User: What chemical problem does this site pose?

Advisor: The target, a PemK/MazF family toxin of a type II toxin-antitoxin system from Eubacteriales, mixes hydrophobic strand residues with charged loops. A nanobody must cover the former while finding polar partners for the latter. All structures and outcomes here are a model's predictions, plausible but unverified by experiment.

User: The target is: MKRGQIYYVRSNYREEGSEQRGGRPAVIVSNDKNNANSNTVEVVYMTTKPKTDLPTHVYIESALRPSTLLCEQISTVSEERIGEWIGELTESEVQDLDIALAVSLGMKCGPGQLDTDTLEHLNNLQAELDRTKAELREAKSGPDYKLLYDQLIEKMLSR

The starting nanobody is: DVQLVESGGGLVQAGGSLGLSCAASGTLSGYYLMGWYRQAPGKQREMVATSPPGQPPKYADSAKGRFTISRDNAKNTVYLQMNSLKPEDTAVYYCNYLELDDDDEASSYWGQGTQVTVSS

A model of the two together, with the target as the first chain:
């Protein structure tokens, strides 16, 4: 088991012949050293139901269906409950997971991790996104919306 | 209620090829994954290949470059083409079907298995 892998997690420890019911997909979030040396792993469950946008929710498409990781709901489970491999998070999805977990646990790294420069960059990108959305709305009401659309796309893909 | 019918196993010489198939029937979910697992004598069951919906297939390191999983969605059937077989590929090969319902619950179904024996 590796961090970022998605598994079927059983609801109980009993085996039921050739079929198993009542389990849920979850992503392994404990580190690989723990996963190799412990009888338990830490997991985050997911849901396909609509959820409020929270900084602890991560949208992924690497499961059976598009899903939302509920990173505020970290669970410890026995390795015996870990069943079939379902998928694996992309590198981008793992980065989103890391941020959501840090927010959920109130974690801060030492000076320099998620530092002031990074937070300022994120704020600047959000401000740029808001300005670009406003320009797009004006372009849809104006005569030359193709040029502004192309400029919008270019701004969103840069930086 | 899902039934899995596996076919294809048998005896083959090292370096040979073998194709497995598994057809799923019954009440099938719109969201499911099918794959192949194997269990050699005295070992734990291990993943060989899986075919996730909308993503490239996943292979175990031991299968990469030699095995190919493919899927026929019209027949709800998964195939495993095994080439360049080695004696260490000798095992019982199991088909797995895993589905997710609308309440975030999943169900896992297994075939009875088919023996693959690779002679040296």
């Amino acid at each position: 088991m590796k961090r970022g892998q998605i598994y079927y997690v059983r609801s109980n420890y009993r085996e039921e012949g050739s079929e198993q019911r009542g389990g849920r997909p979850a992503v392994i979030v404990s580190n690989d050293k723990n996963n190799a040396n412990s009888n338990t792993v830490e997991v985050v469950y997911m849901t396909t139901k609509p959820k409020t946008d929270l900084p602890t929710h991560v949208y992924i498409e690497s499961a059976l269906r598009p899903s939302t990781l509920l990173c505020e709901q970290i669970s410890t489970v026995s390795e015996e409950r870990i069943g079939e491999w379902i998928g694996e998070l992309t590198e981008s999805e793992v980065q989103d997971l890391d941020i959501a977990l840090a927010v959920s646990l109130g974690m801060k790294c030492g000076p320099g991790q998620l530092d002031t420069d990074t937070l300022e960059h994120l704020n600047n990108l959000q401000a740029e996104l808001d300005r670009t959305k406003a320009e797009l709305r004006e372009a849809k009401s104006g005569p030359d919306y193709k040029l502004l659309y192309d400029q919008l796309i270019e701004k969103m893909l840069s930086r | 209620d899902v039934q899995l019918v596996e076919s294809g196993g048998g005896l083959v010489q090292a370096g040979g090829s073998l194709g497995l198939s598994c057809a799923a029937s019954g009440t099938l979910s719109g969201y499911y994954l099918m794959g192949w697992y194997r269990q050699a004598p005295g070992k734990q069951r291990e993943m060989v290949a899986t075919s996730p919906p909308g993503q490239p297939p996943k292979y175990a390191d031991s299968a990469k470059g030699r095995f190919t999983i493919s899927r026929d969605n019209a027949k709800n059937t998964v195939y495993l083409q095994m080439n360049s077989l080695k004696p260490e590929d000798t095992a019982v090969y199991y088909c797995n079907y895993l589905e997710l319902d609308d309440d975030d619950e999943a169900s896992s179904y297994w075939g009875q298995g088919t023996q693959v024996t690779v002679s040296s």

Numbering runs sequentially along each chain, without an antibody scheme. Edits are in the binder, each judged against the parent, the best design so far. Is Ser108Asp, in CDR3, predicted to be worse than the parent?

Advisor: Yes, far worse. Ser108 lies against target Tyr8 and hydrogen-bonds to Glu84 and the Gln20 backbone. With aspartate, the model finds no reliable binding arrangement, probably because the new negative charge repels Glu84.

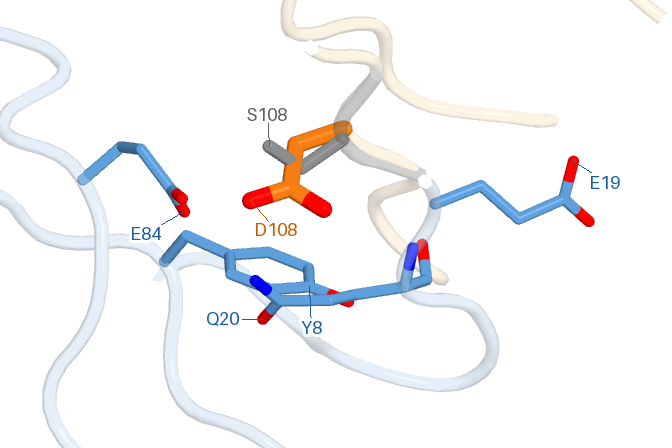
Ser108Asp overlaid on the parent's pose near target Tyr8, Gln20 and Glu84, with the old side chain gray, the new orange and target residues blue. In every panel, a dashed line is a polar contact in that particular model; the description keeps to bonds found in a majority of the models.

User: Is neighboring Ser107Leu predicted to bind more strongly?

Advisor: No, it appears much weaker. Serine only grazes target Tyr8, Gln20 and Arg21, and with leucine the placement becomes uncertain. Those light contacts do not explain such a loss.

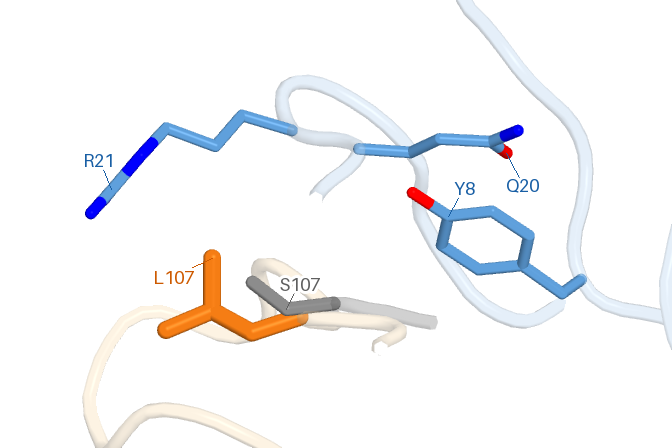
Ser107Leu near target Tyr8, Gln20 and Arg21.

User: Would Asp104His, in CDR3, hurt the modelled grip?

Advisor: Yes, it is expected to weaken binding. Aspartate hydrogen-bonds to target Thr47 and Thr48, whereas histidine merely rests against Arg24 and Thr47. Losing those bonds probably costs more than the ring contributes.

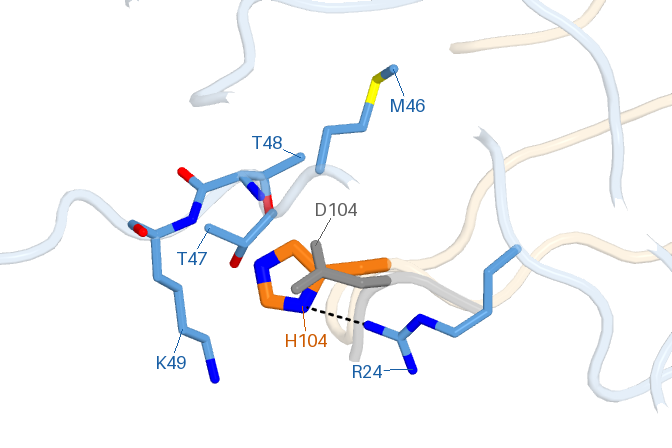
Asp104His near target Arg24, Thr47 and Thr48.

User: Does Tyr109Leu, late in CDR3, weaken or strengthen predicted binding?

Advisor: It weakens it. Both side chains touch target Glu19, but binder Asp1 loses its salt bridge to target Arg21. Leucine may suit this charged patch poorly because it has no polar tip.

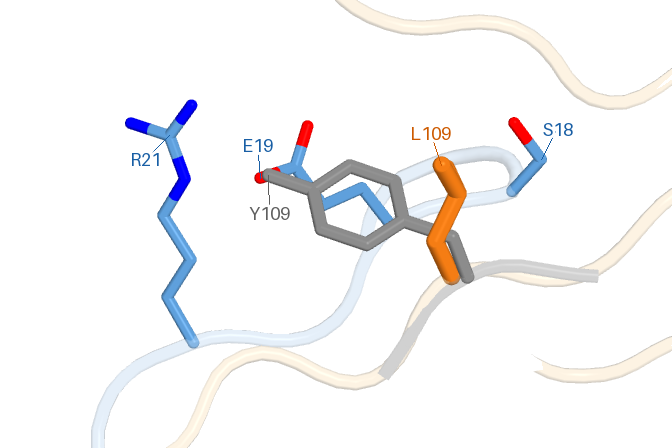
Tyr109Leu near target Glu19 and Arg21.

User: How would you tag the prediction for Leu98Trp, early in CDR3: better, worse or tie?

Advisor: Worse, by a wide margin. Leucine contacts target Tyr8, Glu84 and Ile86. Tryptophan leaves Glu84 and reaches Pro25 and Leu64, while binder Tyr31 replaces Leu33 against Leu64. The large ring probably crowds this patch.

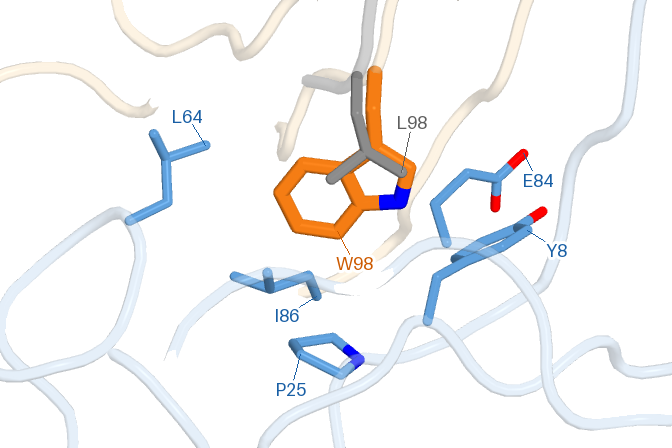
Leu98Trp near target Tyr8, Pro25, Leu64 and Ile86.

User: Is Lys58His in CDR2, together with Asp104Thr, predicted to be worse?

Advisor: Yes, far worse. In the parent, Lys58 lies against target Trp85 and Asp104 bonds to Thr47 and Thr48. The variant has no dependable pose, and neither edit can be blamed separately.

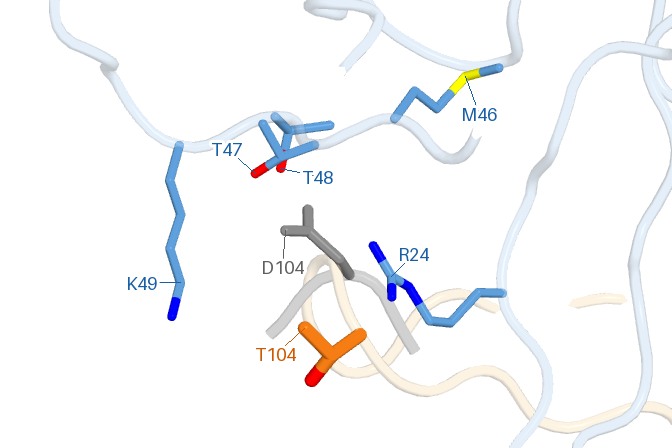
Asp104Thr near target Arg24, Thr47 and Thr48.

User: Is Leu100Gln, in CDR3, predicted to bind more strongly?

Advisor: Yes, it appears stronger and becomes the parent. Leucine touches target Pro25 and Arg65, while glutamine keeps only Arg65. The contacts do not explain the gain, though an amide may suit this charged neighbor better.

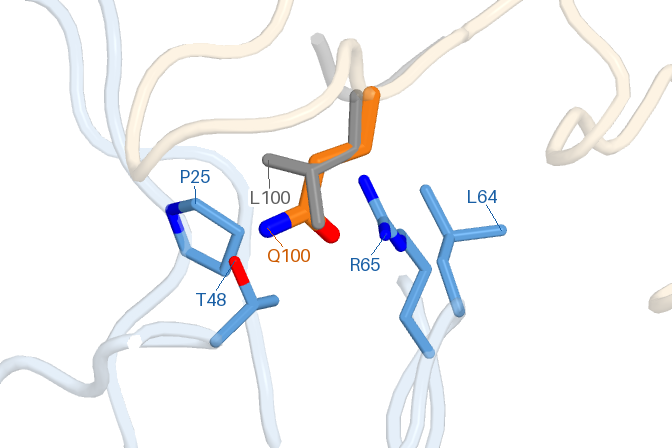
Leu100Gln near target Pro25 and Arg65.

User: Would Asp103Glu, in CDR3, hurt the grip?

Advisor: No, predicted binding holds steady, so the parent stays. Asp103 now only brushes target Thr48 and Lys49, and glutamate makes no lasting contact, although binder Asp102 regains a salt bridge to target Arg65. Either acid seems acceptable.

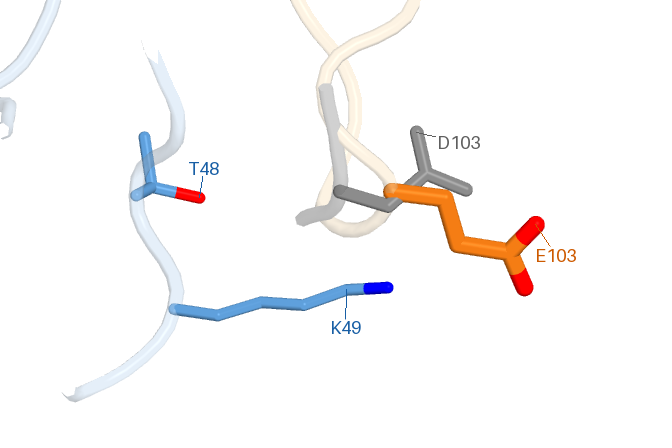
Asp103Glu near target Thr48 and Lys49.

User: Does Asp102Arg with Glu105Gln, both in CDR3, weaken or strengthen predicted binding?

Advisor: The pair weakens it. Position 102 shifts from skimming target Thr48 and Arg65 to skimming Thr48 and Lys49, while 105 stays loosely beside Gly22, Gly23 and Arg24. A less negative loop may suit these basic surroundings poorly, but the edits cannot be separated.

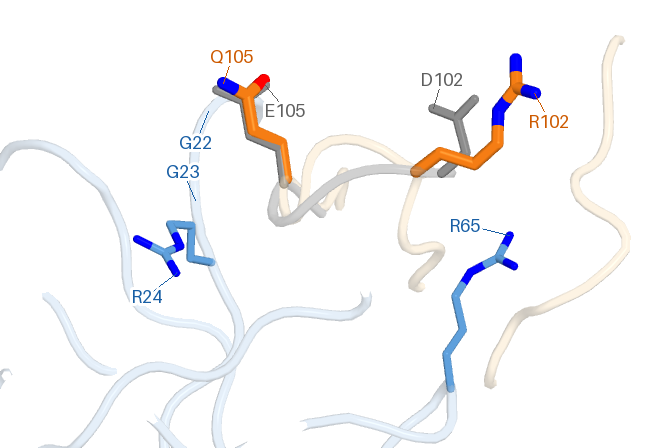
Asp102Arg and Glu105Gln near target Gly22, Arg24 and Arg65.

User: Is the prediction for Ala106Val with Tyr109Arg, both in CDR3, better, worse or a tie?

Advisor: A tie, so neither is kept. Valine retains alanine's contact with target Tyr8 and backbone bond to Gly23, and adds Pro25. Arginine forms a salt bridge with target Glu19 but replaces tyrosine's hydrogen bond to Arg21 with a like-charge approach. These effects may cancel.

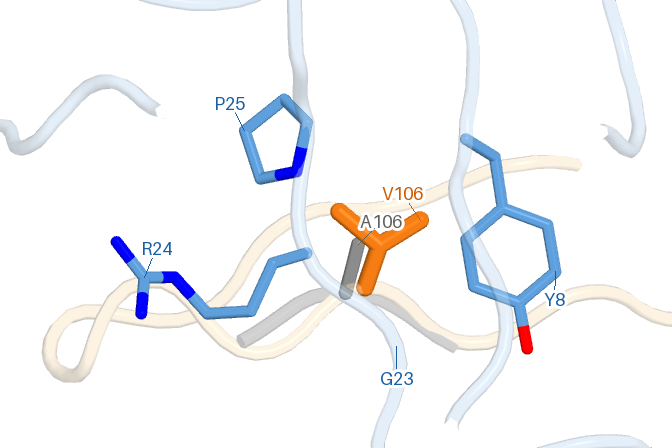
Ala106Val near target Tyr8, Gly23 and Pro25.

User: Is Asp103Phe predicted to be worse?

Advisor: Yes, much worse. Phenylalanine loses aspartate's faint contacts with target Thr48 and Lys49. Glutamate also loses them without penalty, so the likelier cause is exchanging negative charge for a hydrophobic ring.

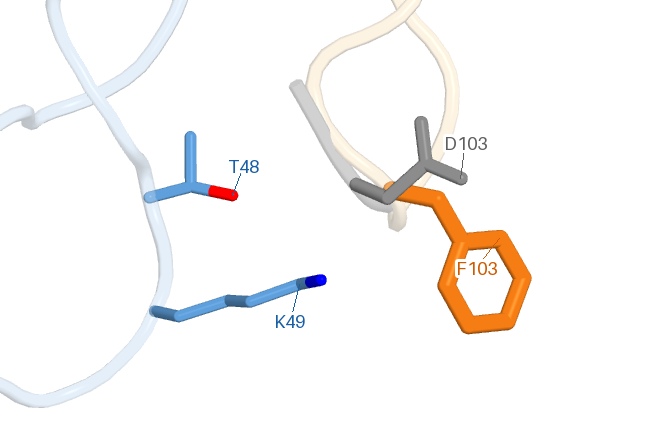
Asp103Phe near target Thr48 and Lys49.

User: Is Gln55Lys in CDR2, with Leu98Ile, predicted to bind more strongly?

Advisor: Yes, it appears stronger, and both edits carry forward. Gln55 hardly reaches target Ser62, whereas lysine lies against it and donates hydrogen bonds to the Glu61 and Ala63 backbone. Position 98 trades target Tyr8, Leu64 and Ile86 for Glu84. The new bonds plausibly help, but neither edit is isolated.

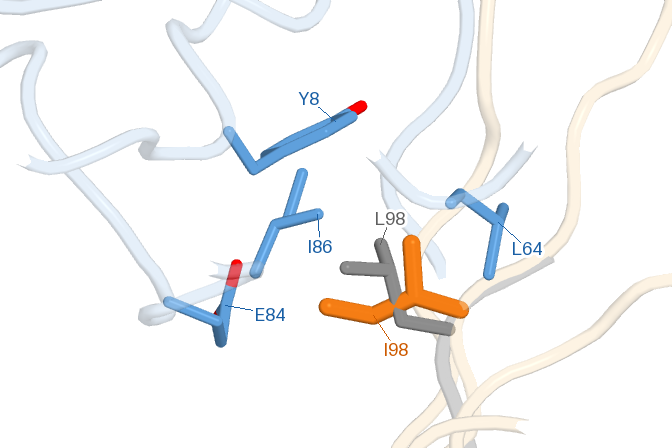
Leu98Ile near target Tyr8, Leu64, Glu84 and Ile86.

User: Would Ala106Val alone hurt the grip?

Advisor: No, binding is expected to stay level, and alanine remains. Valine keeps target Tyr8, Pro25 and the Gly23 backbone bond, adding Arg24 but losing the hydrogen bond to Tyr8. Nearby, binder Asp102 and Asp103 gain salt bridges while Asp103 loses backbone bonds, suggesting an even exchange.

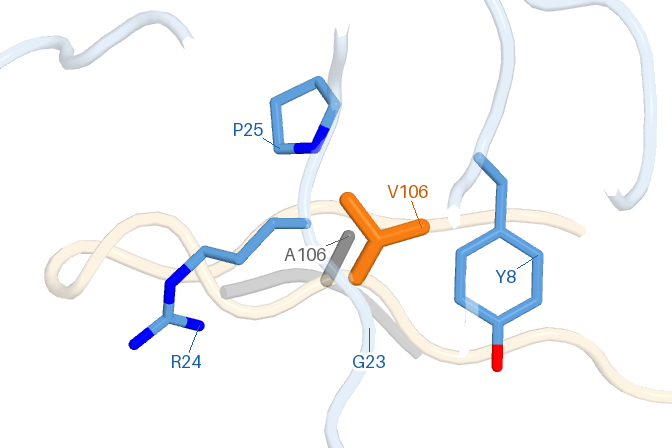
Ala106Val near target Tyr8, Gly23, Arg24 and Pro25.

User: Does Ser108Asn weaken or strengthen predicted binding?

Advisor: It strengthens it, giving a new parent. Asparagine preserves serine's contact with target Tyr8 and bonds to Glu84 and the Gln20 backbone, and packs more closely against Gln20. Binder Ile98 shifts from target Glu84 to Tyr8 and Ile86. Unlike the similarly sized aspartate, the neutral amide can donate a hydrogen bond to Glu84, which likely explains the contrast.

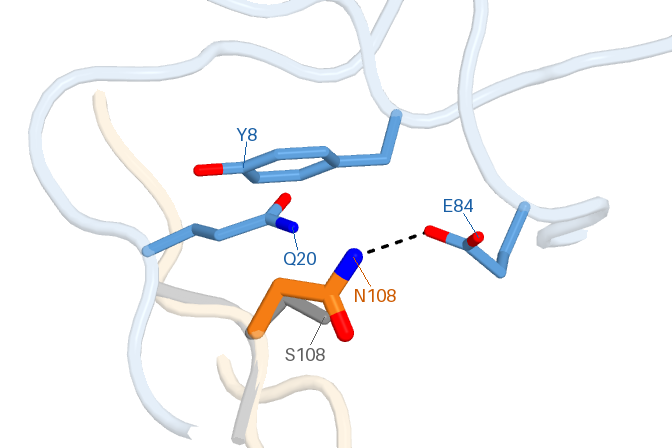
Ser108Asn near target Tyr8, Gln20 and Glu84.

User: How would you tag the prediction for Asp104Gln?

Advisor: A tie, so aspartate stays. Here it forms a salt bridge with target Arg24 and a hydrogen bond with Thr47. Glutamine touches both and hydrogen-bonds to Arg24, which histidine does not. Hydrogen bonding may therefore matter more than charge.

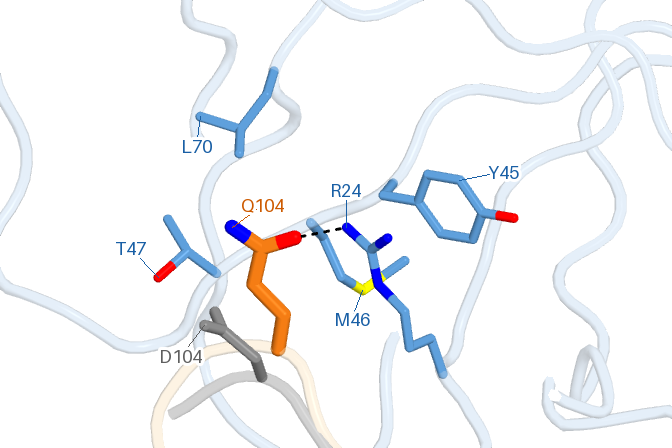
Asp104Gln near target Arg24 and Thr47.

User: Which design is best overall?

Advisor: The one carrying Gln55Lys, Leu98Ile, Leu100Gln and Ser108Asn. It has a confidently modelled interface and is predicted to bind far better than the start.

Its sequence is: DVQLVESGGGLVQAGGSLGLSCAASGTLSGYYLMGWYRQAPGKQREMVATSPPGKPPKYADSAKGRFTISRDNAKNTVYLQMNSLKPEDTAVYYCNYIEQDDDDEASNYWGQGTQVTVSS

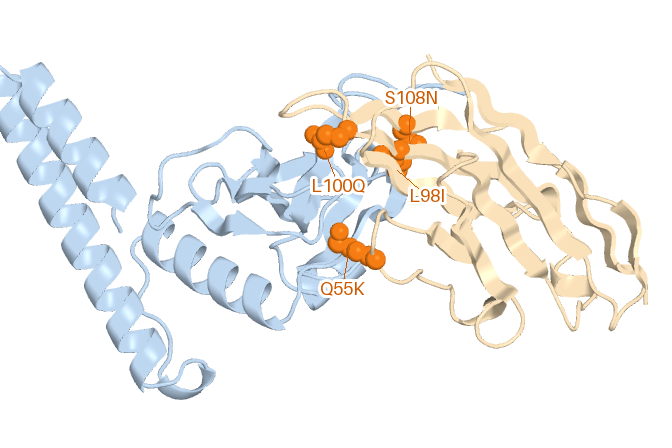
The final complex, with the target pale blue, the binder pale orange and changed side chains as orange spheres.

User: What does this target want from a binder?

Advisor: The predictions favor a CDR3 whose backbone bonds to target Ser18, Gln20, Gly23 and Thr48. They favor a neutral hydrogen-bond donor at binder 108 facing target Glu84, a medium aliphatic residue at 98 over Tyr8 and Ile86, and glutamine at 100 beside Arg65. Binder 103 suits an acid, 104 aspartate or glutamine, 106 alanine or valine, and 109 tyrosine. CDR2 covers target Trp85 and Leu64, with Lys55, favored alongside Ile98, bonding to the neighboring loop.

They disfavor aspartate at 108, leucine at 107 or 109, the aromatic rings tried at 98, 103 and 104, and combining Asp102Arg with Glu105Gln or Lys58His with Asp104Thr.